Substitutions in a minibinder against UPF0201 protein SAMN04488587_1016

The target was UPF0201 protein SAMN04488587_1016 from Methanosarcinales.

Target sequence: MIEVKVSTAFNPTEDKERVEMAVMNMFPLIEIEAVTTDEGNFIEGTGDVESLRNIHDLFRREKIIDTARTRLVAGNYKNPARTHFLINKQVATIGKLNLATQDEPLGSIHVDIRTDNAEDMEILIEWLAPPTEEGVPLFEPEMPKI

Starting binder, 78 residues: SLEAKLKEKKALKKKEISQIKGIIATLKELEKELKENPDDEIVQDKIRLYSEQLTIIPKALPELIKEIKELEEEIANS

All structures and binding effects here are model predictions, so experiments might show something different.

The first round tried E41K, and binding probably deteriorated sharply. Binder E41, on helix 2, had only grazed target K96, but with lysine there the binder could no longer be placed reliably. Putting a positive charge near K96 may have caused repulsion. The starting design remained the reference.

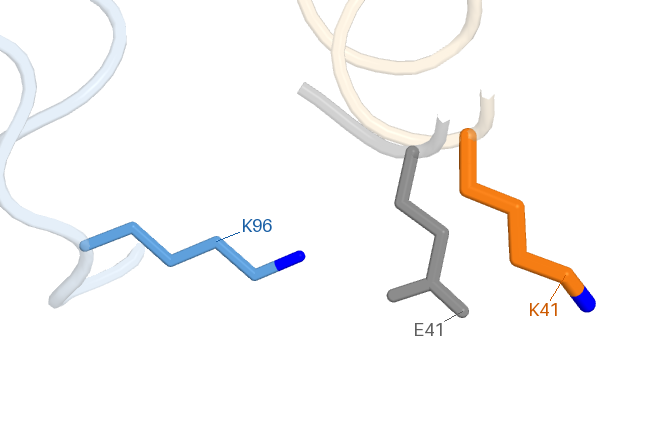
E41K overlaid on the earlier pose near target K96, with the old side chain gray, the new one orange and target residues blue. The close-ups each come from a single predicted structure, whose polar contacts are dashed; some don't hold up in repeat predictions, and the text doesn't count them.

I42A was predicted to leave the binder far less able to bind. Binder I42, also on helix 2, had made light contact with target V91, K96 and N98, and the alanine variant had no dependable binding pose. A lone methyl group was perhaps too small to cover that patch.

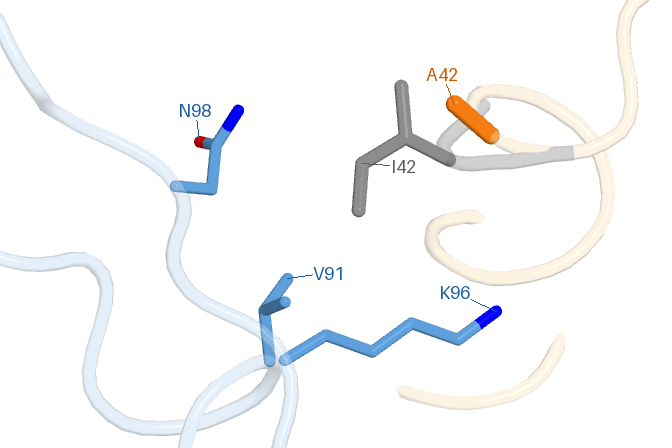
I42A overlaid on the earlier pose, with target V91, K96 and N98.

The binder carrying D45T fell far short of the reference in predicted binding. D45, on helix 2, had rested against target I94 and formed a salt bridge with target K96. Threonine kept the I94 contact but lost the bridge, and binder L49 also came away from target V91 and I94. The charge pair may have been holding this stretch of helix against the target.

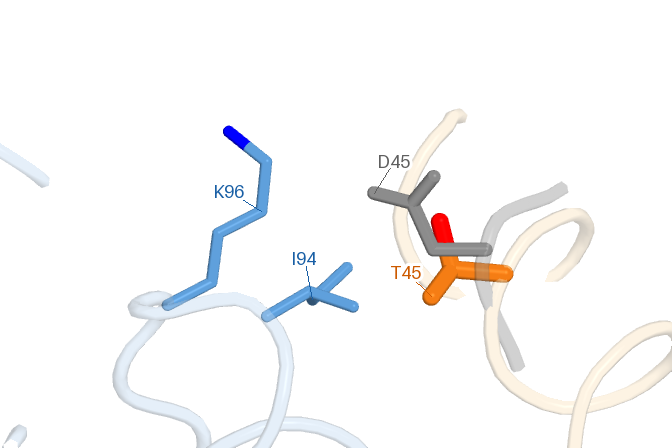
D45T with target I94 and K96.

Predicted affinity improved with I23L. This helix 1 position lay against target P105 both before and after the change, so the contacts did not explain the gain. Leucine branches farther from the backbone than isoleucine and generally suits a helix better, which may have helped it settle against the proline ring. The I23L variant became the reference.

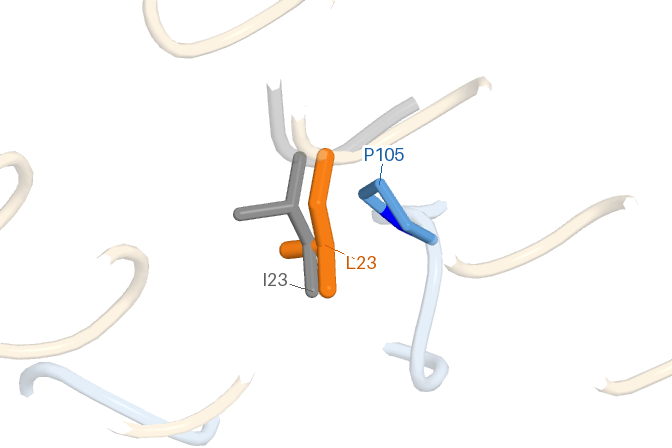
I23L with target P105.

L49F hurt computed binding badly. Binder L49, on helix 2, had nestled against target Q90, V91 and I94, and phenylalanine reached the same residues. Around it, however, things shifted. Binder E41 gained a salt bridge and I42 a contact with target K96, binder K46 traded target V91 for N88, and binder I57 lost target L106. The larger ring seems to have fitted only by disturbing the rest of the interface.

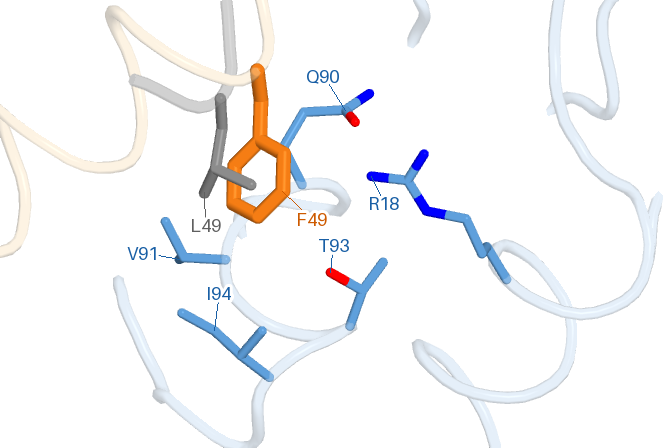
L49F with target R18, Q90, V91, T93 and I94.

Q53A was predicted to be strongly affinity-lowering. Binder Q53 had reached from helix 2 to target L106, and the alanine variant could not be positioned with any certainty. Glutamine has a nonpolar stem that can lie against a leucine, and removing it probably left a gap.

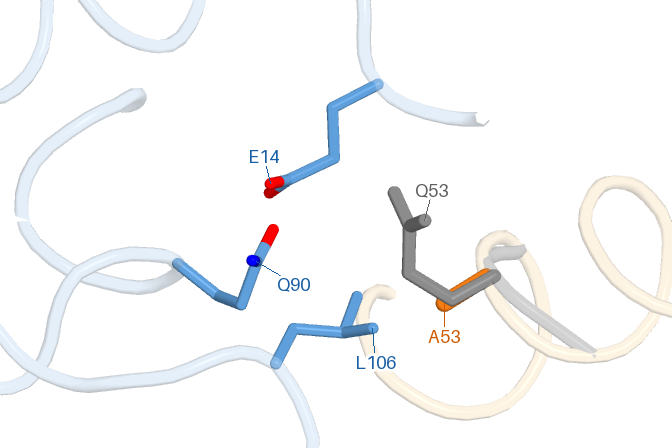
Q53A overlaid on the earlier pose, with target E14, Q90 and L106.

With L12S and Q53E together, binding probably deteriorated. On helix 1, binder L12 had touched target P12 in the reference, whereas serine made no lasting contact. Glutamate at 53 still reached target L106 but brought a negative charge close to target E14. The lost contact, the repulsion or both could have been responsible.

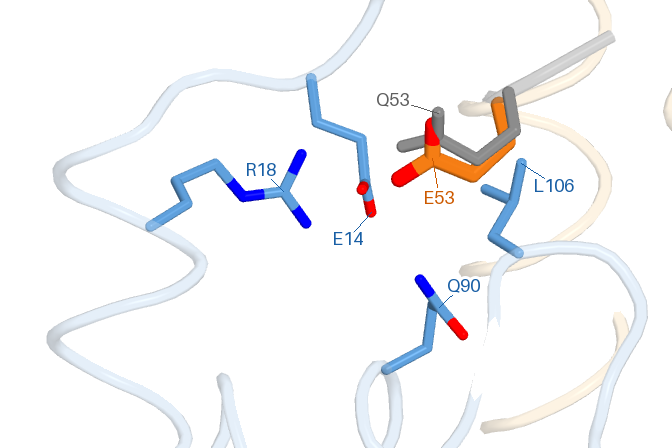
Q53E with target E14, R18, Q90 and L106.

A25I was expected to leave the binder about as able to bind as before. Neither alanine nor isoleucine at this helix 1 position made steady contact with the target, so the extra hydrophobic bulk presumably had nothing to engage. The substitution was not kept.

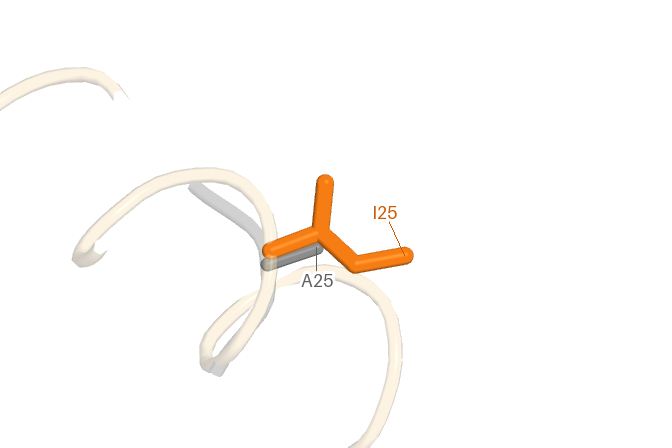
A25I, with no target residue close enough to be drawn.

The binder carrying I42Q underperformed the reference in predicted binding. In the reference, I42 sat against target N98. Glutamine preserved that contact and added hydrogen bonds to N98 and to the backbone of target L97. Such bonds must repay the cost of stripping water from the polar groups, and here they may not have. Together with I42A, this suggested that the position needed nonpolar bulk.

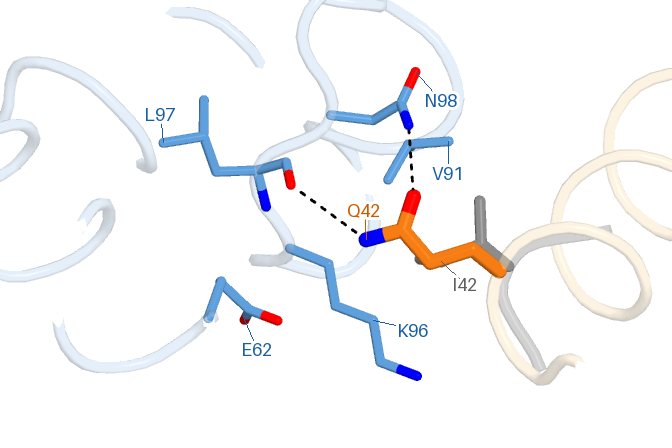
I42Q with target E62, V91, K96, L97 and N98.

Predicted affinity was severely compromised by I57D. Binder I57, farther along helix 2, had leaned on target T13 and L106, and aspartate held on to neither. Binder Q53 picked up a hydrogen bond and close contact with target Q90, but this did not make up the difference. A short, charged side chain was probably a poor partner for a leucine and a threonine's methyl group.

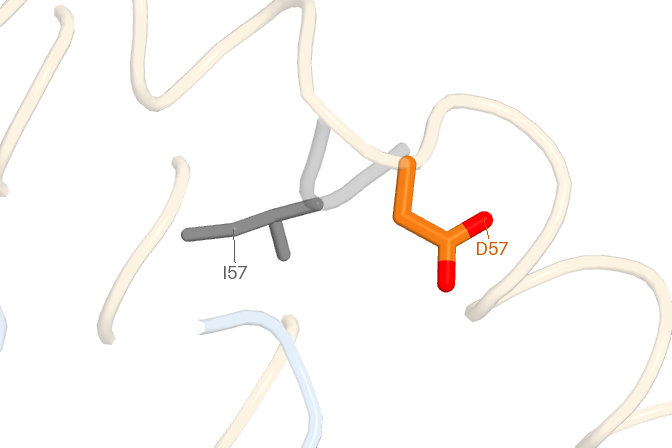
I57D, with the old binder overlaid on the new pose and no target residue close enough to be drawn.

The next round combined I56K and I57V, which hurt computed binding greatly. Binder position 56 only brushed target T13, whether as isoleucine or lysine. Valine at 57 lost target L106 and kept just a faint contact with T13. Elsewhere, binder L12 left target P12 and binder I42 gained target K96. The shorter reach at 57 was a plausible cause, in keeping with I57D, but the lysine could not be ruled out.

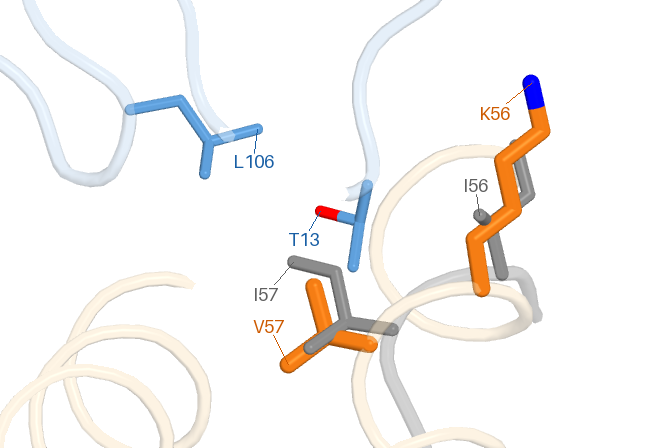
I56K and I57V with target T13 and L106.

L49Y came out as strongly affinity-lowering in the predictions. Tyrosine kept target Q90 but gave up V91 and I94, instead lying against target R18 and hydrogen bonding to target E14. Binder Y50 switched its hydrogen bond from target N88 to Q90, binder L23 gained target L106, and binder E41 formed a salt bridge with target K96. As with L49F, binder I57 lost L106. Both aromatic rings therefore seemed too bulky for the leucine's site, whatever new contacts came with them.

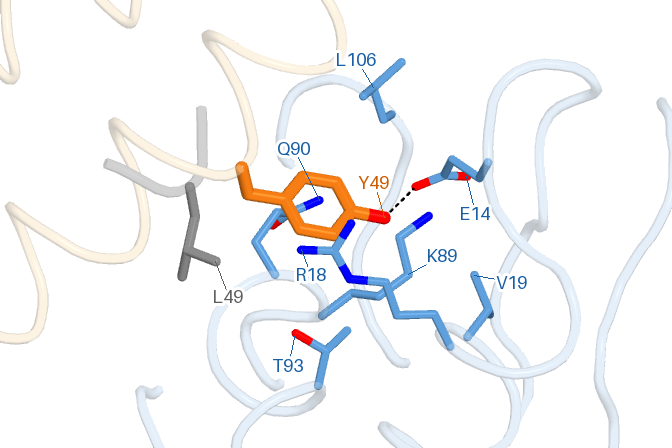
L49Y with target E14, R18, V19, K89, Q90, T93 and L106.

For the variant with D45K and Y50L, binding probably deteriorated a great deal. No trustworthy pose emerged. Lysine at 45 replaced the salt bridge partner of target K96 with a like charge, while leucine at 50 could not supply the hydrogen bond to target N88 that tyrosine had made as it lay against target Q90. D45T made the charge reversal a likely culprit, though the share due to Y50L remained unknown.

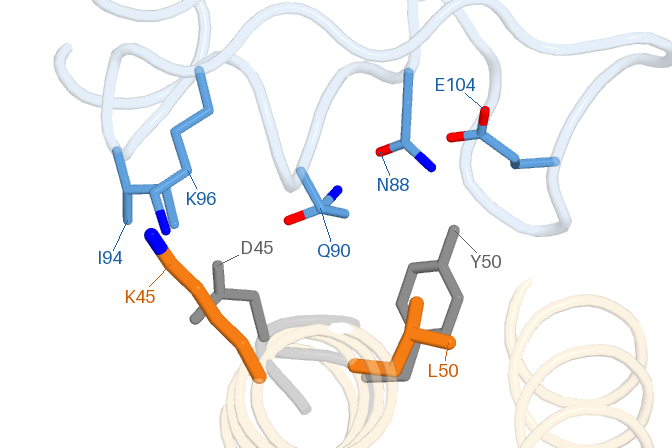
D45K and Y50L overlaid on the earlier pose, with target N88, Q90, I94, K96 and E104.

L23F and I42M together were predicted to leave the binder better able to bind. Phenylalanine at 23 covered target L106 as well as P105, and methionine at 42 reached target V91 as well as N98. Binder Q19 also gained contact with P105, and binder Q53 now touched and hydrogen bonded to target Q90. Both new side chains offered nonpolar surface with a longer reach, which may explain the gain, but neither was tried alone. Both were carried forward in the new reference.

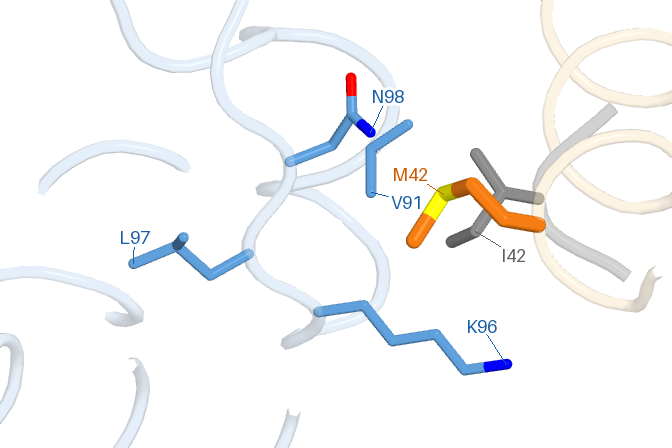
I42M with target V91, K96, L97 and N98.

The binder carrying Q19R trailed the reference by a wide margin in predicted binding. Q19, on helix 1, had hydrogen bonded to target N11 while lying against target P105 and L106. With arginine, the binder's placement became uncertain. The longer, charged side chain probably could not reproduce the amide's combination of a snug fit and a hydrogen bond.

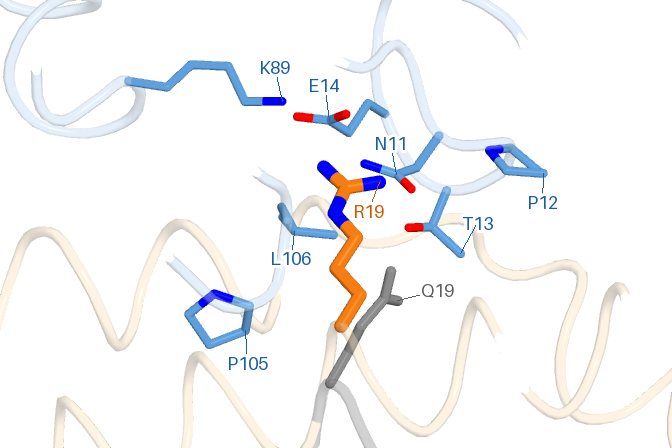
Q19R overlaid on the earlier pose, with target N11, P12, T13, E14, K89, P105 and L106.

Predicted affinity was heavily compromised by D45Y. Tyrosine could not replace the aspartate's salt bridge with target K96, its ring may have crowded target I94, and no reliable complex was obtained. Threonine, lysine and tyrosine at binder position 45 had all removed the negative charge, making that the simplest shared explanation.

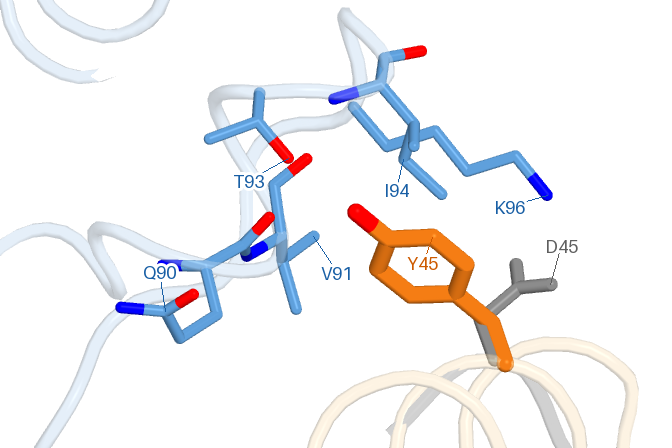
D45Y overlaid on the earlier pose, with target Q90, V91, T93, I94 and K96.

L12Q with E41Q neither helped nor hurt computed binding appreciably. Glutamine at binder position 12 maintained the contact with target P12 that serine had lost, and glutamine at 41 skimmed target K96 much as glutamate had. Unless the two effects cancelled, this suggested that the trouble with E41K lay in adding a positive charge more than in losing a negative one. The reference stayed as it was.

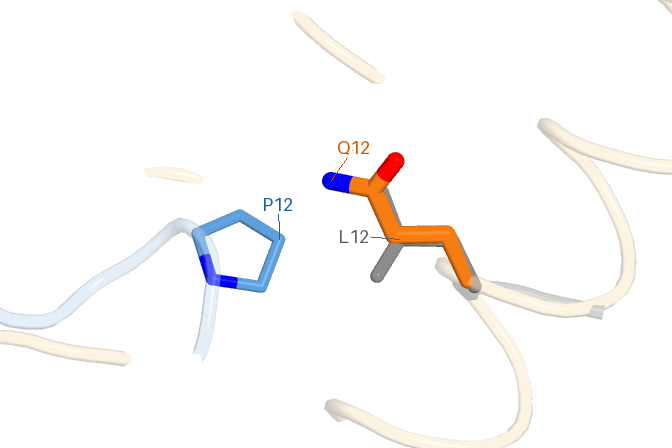
L12Q with target P12.

L49Q was predicted to lower affinity drastically. Leucine's contacts with target Q90, V91 and I94 gave way to a binder with no well-defined pose. Glutamine is close to leucine in size, but its amide probably suited the valine and isoleucine poorly. Alongside L49F and L49Y, this pointed to a site sensitive to both shape and polarity.

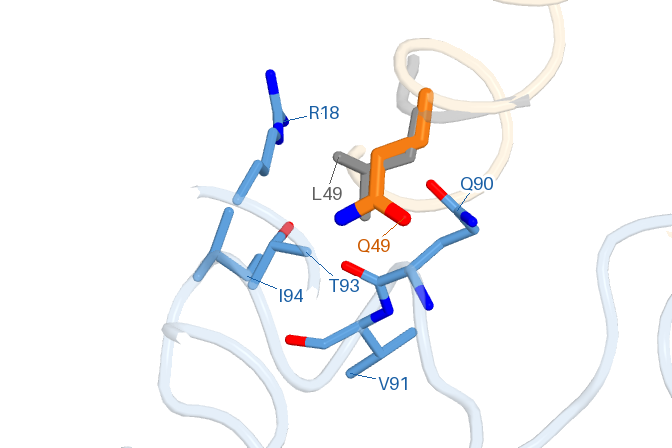
L49Q overlaid on the earlier pose, with target R18, Q90, V91, T93 and I94.

The best design overall was the one made with L23F and I42M, which differed from the start by I23F and I42M. Its predicted binding was far better than that of the starting design, and its interface was modelled with confidence.

Final sequence: SLEAKLKEKKALKKKEISQIKGFIATLKELEKELKENPDDEMVQDKIRLYSEQLTIIPKALPELIKEIKELEEEIANS

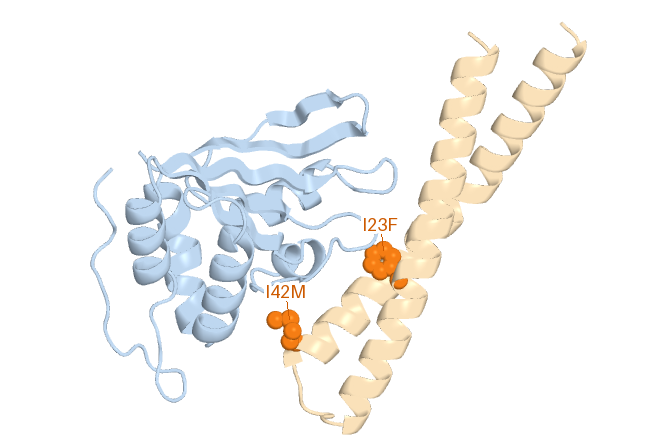
The whole final complex, with the target pale blue, the binder pale orange and the side chains that differ from the start as orange spheres.

The predictions favored a binder whose helix 2 presented aspartate at 45 to target K96 and leucine at 49 to target Q90, V91 and I94. They also favored glutamine at 53 against target Q90 and L106, and isoleucine at 57 against target T13 and L106. On helix 1, glutamine at 19 suited target N11, P105 and L106. The gains came with well-fitting nonpolar side chains: leucine at 23 and then, as a pair, phenylalanine at 23 over target P105 and L106 with methionine at 42 against target V91 and N98. Binder K46 and Y50 hydrogen bonded to target N98 and N88 respectively, and binder E52 paired with target R18, but none of these was tested alone.

The predictions argued against positive charge at binder positions 41 and 45 near target K96, any loss of the acid at 45, aromatic or polar replacements at 49, and arginine at 19. They also disfavored shortening 42, 53 or 57, making 42 polar and, less certainly, placing an acid at 53 near target E14. Extra hydrogen bonds were no guarantee of better predicted binding when nonpolar fit was given up to get them.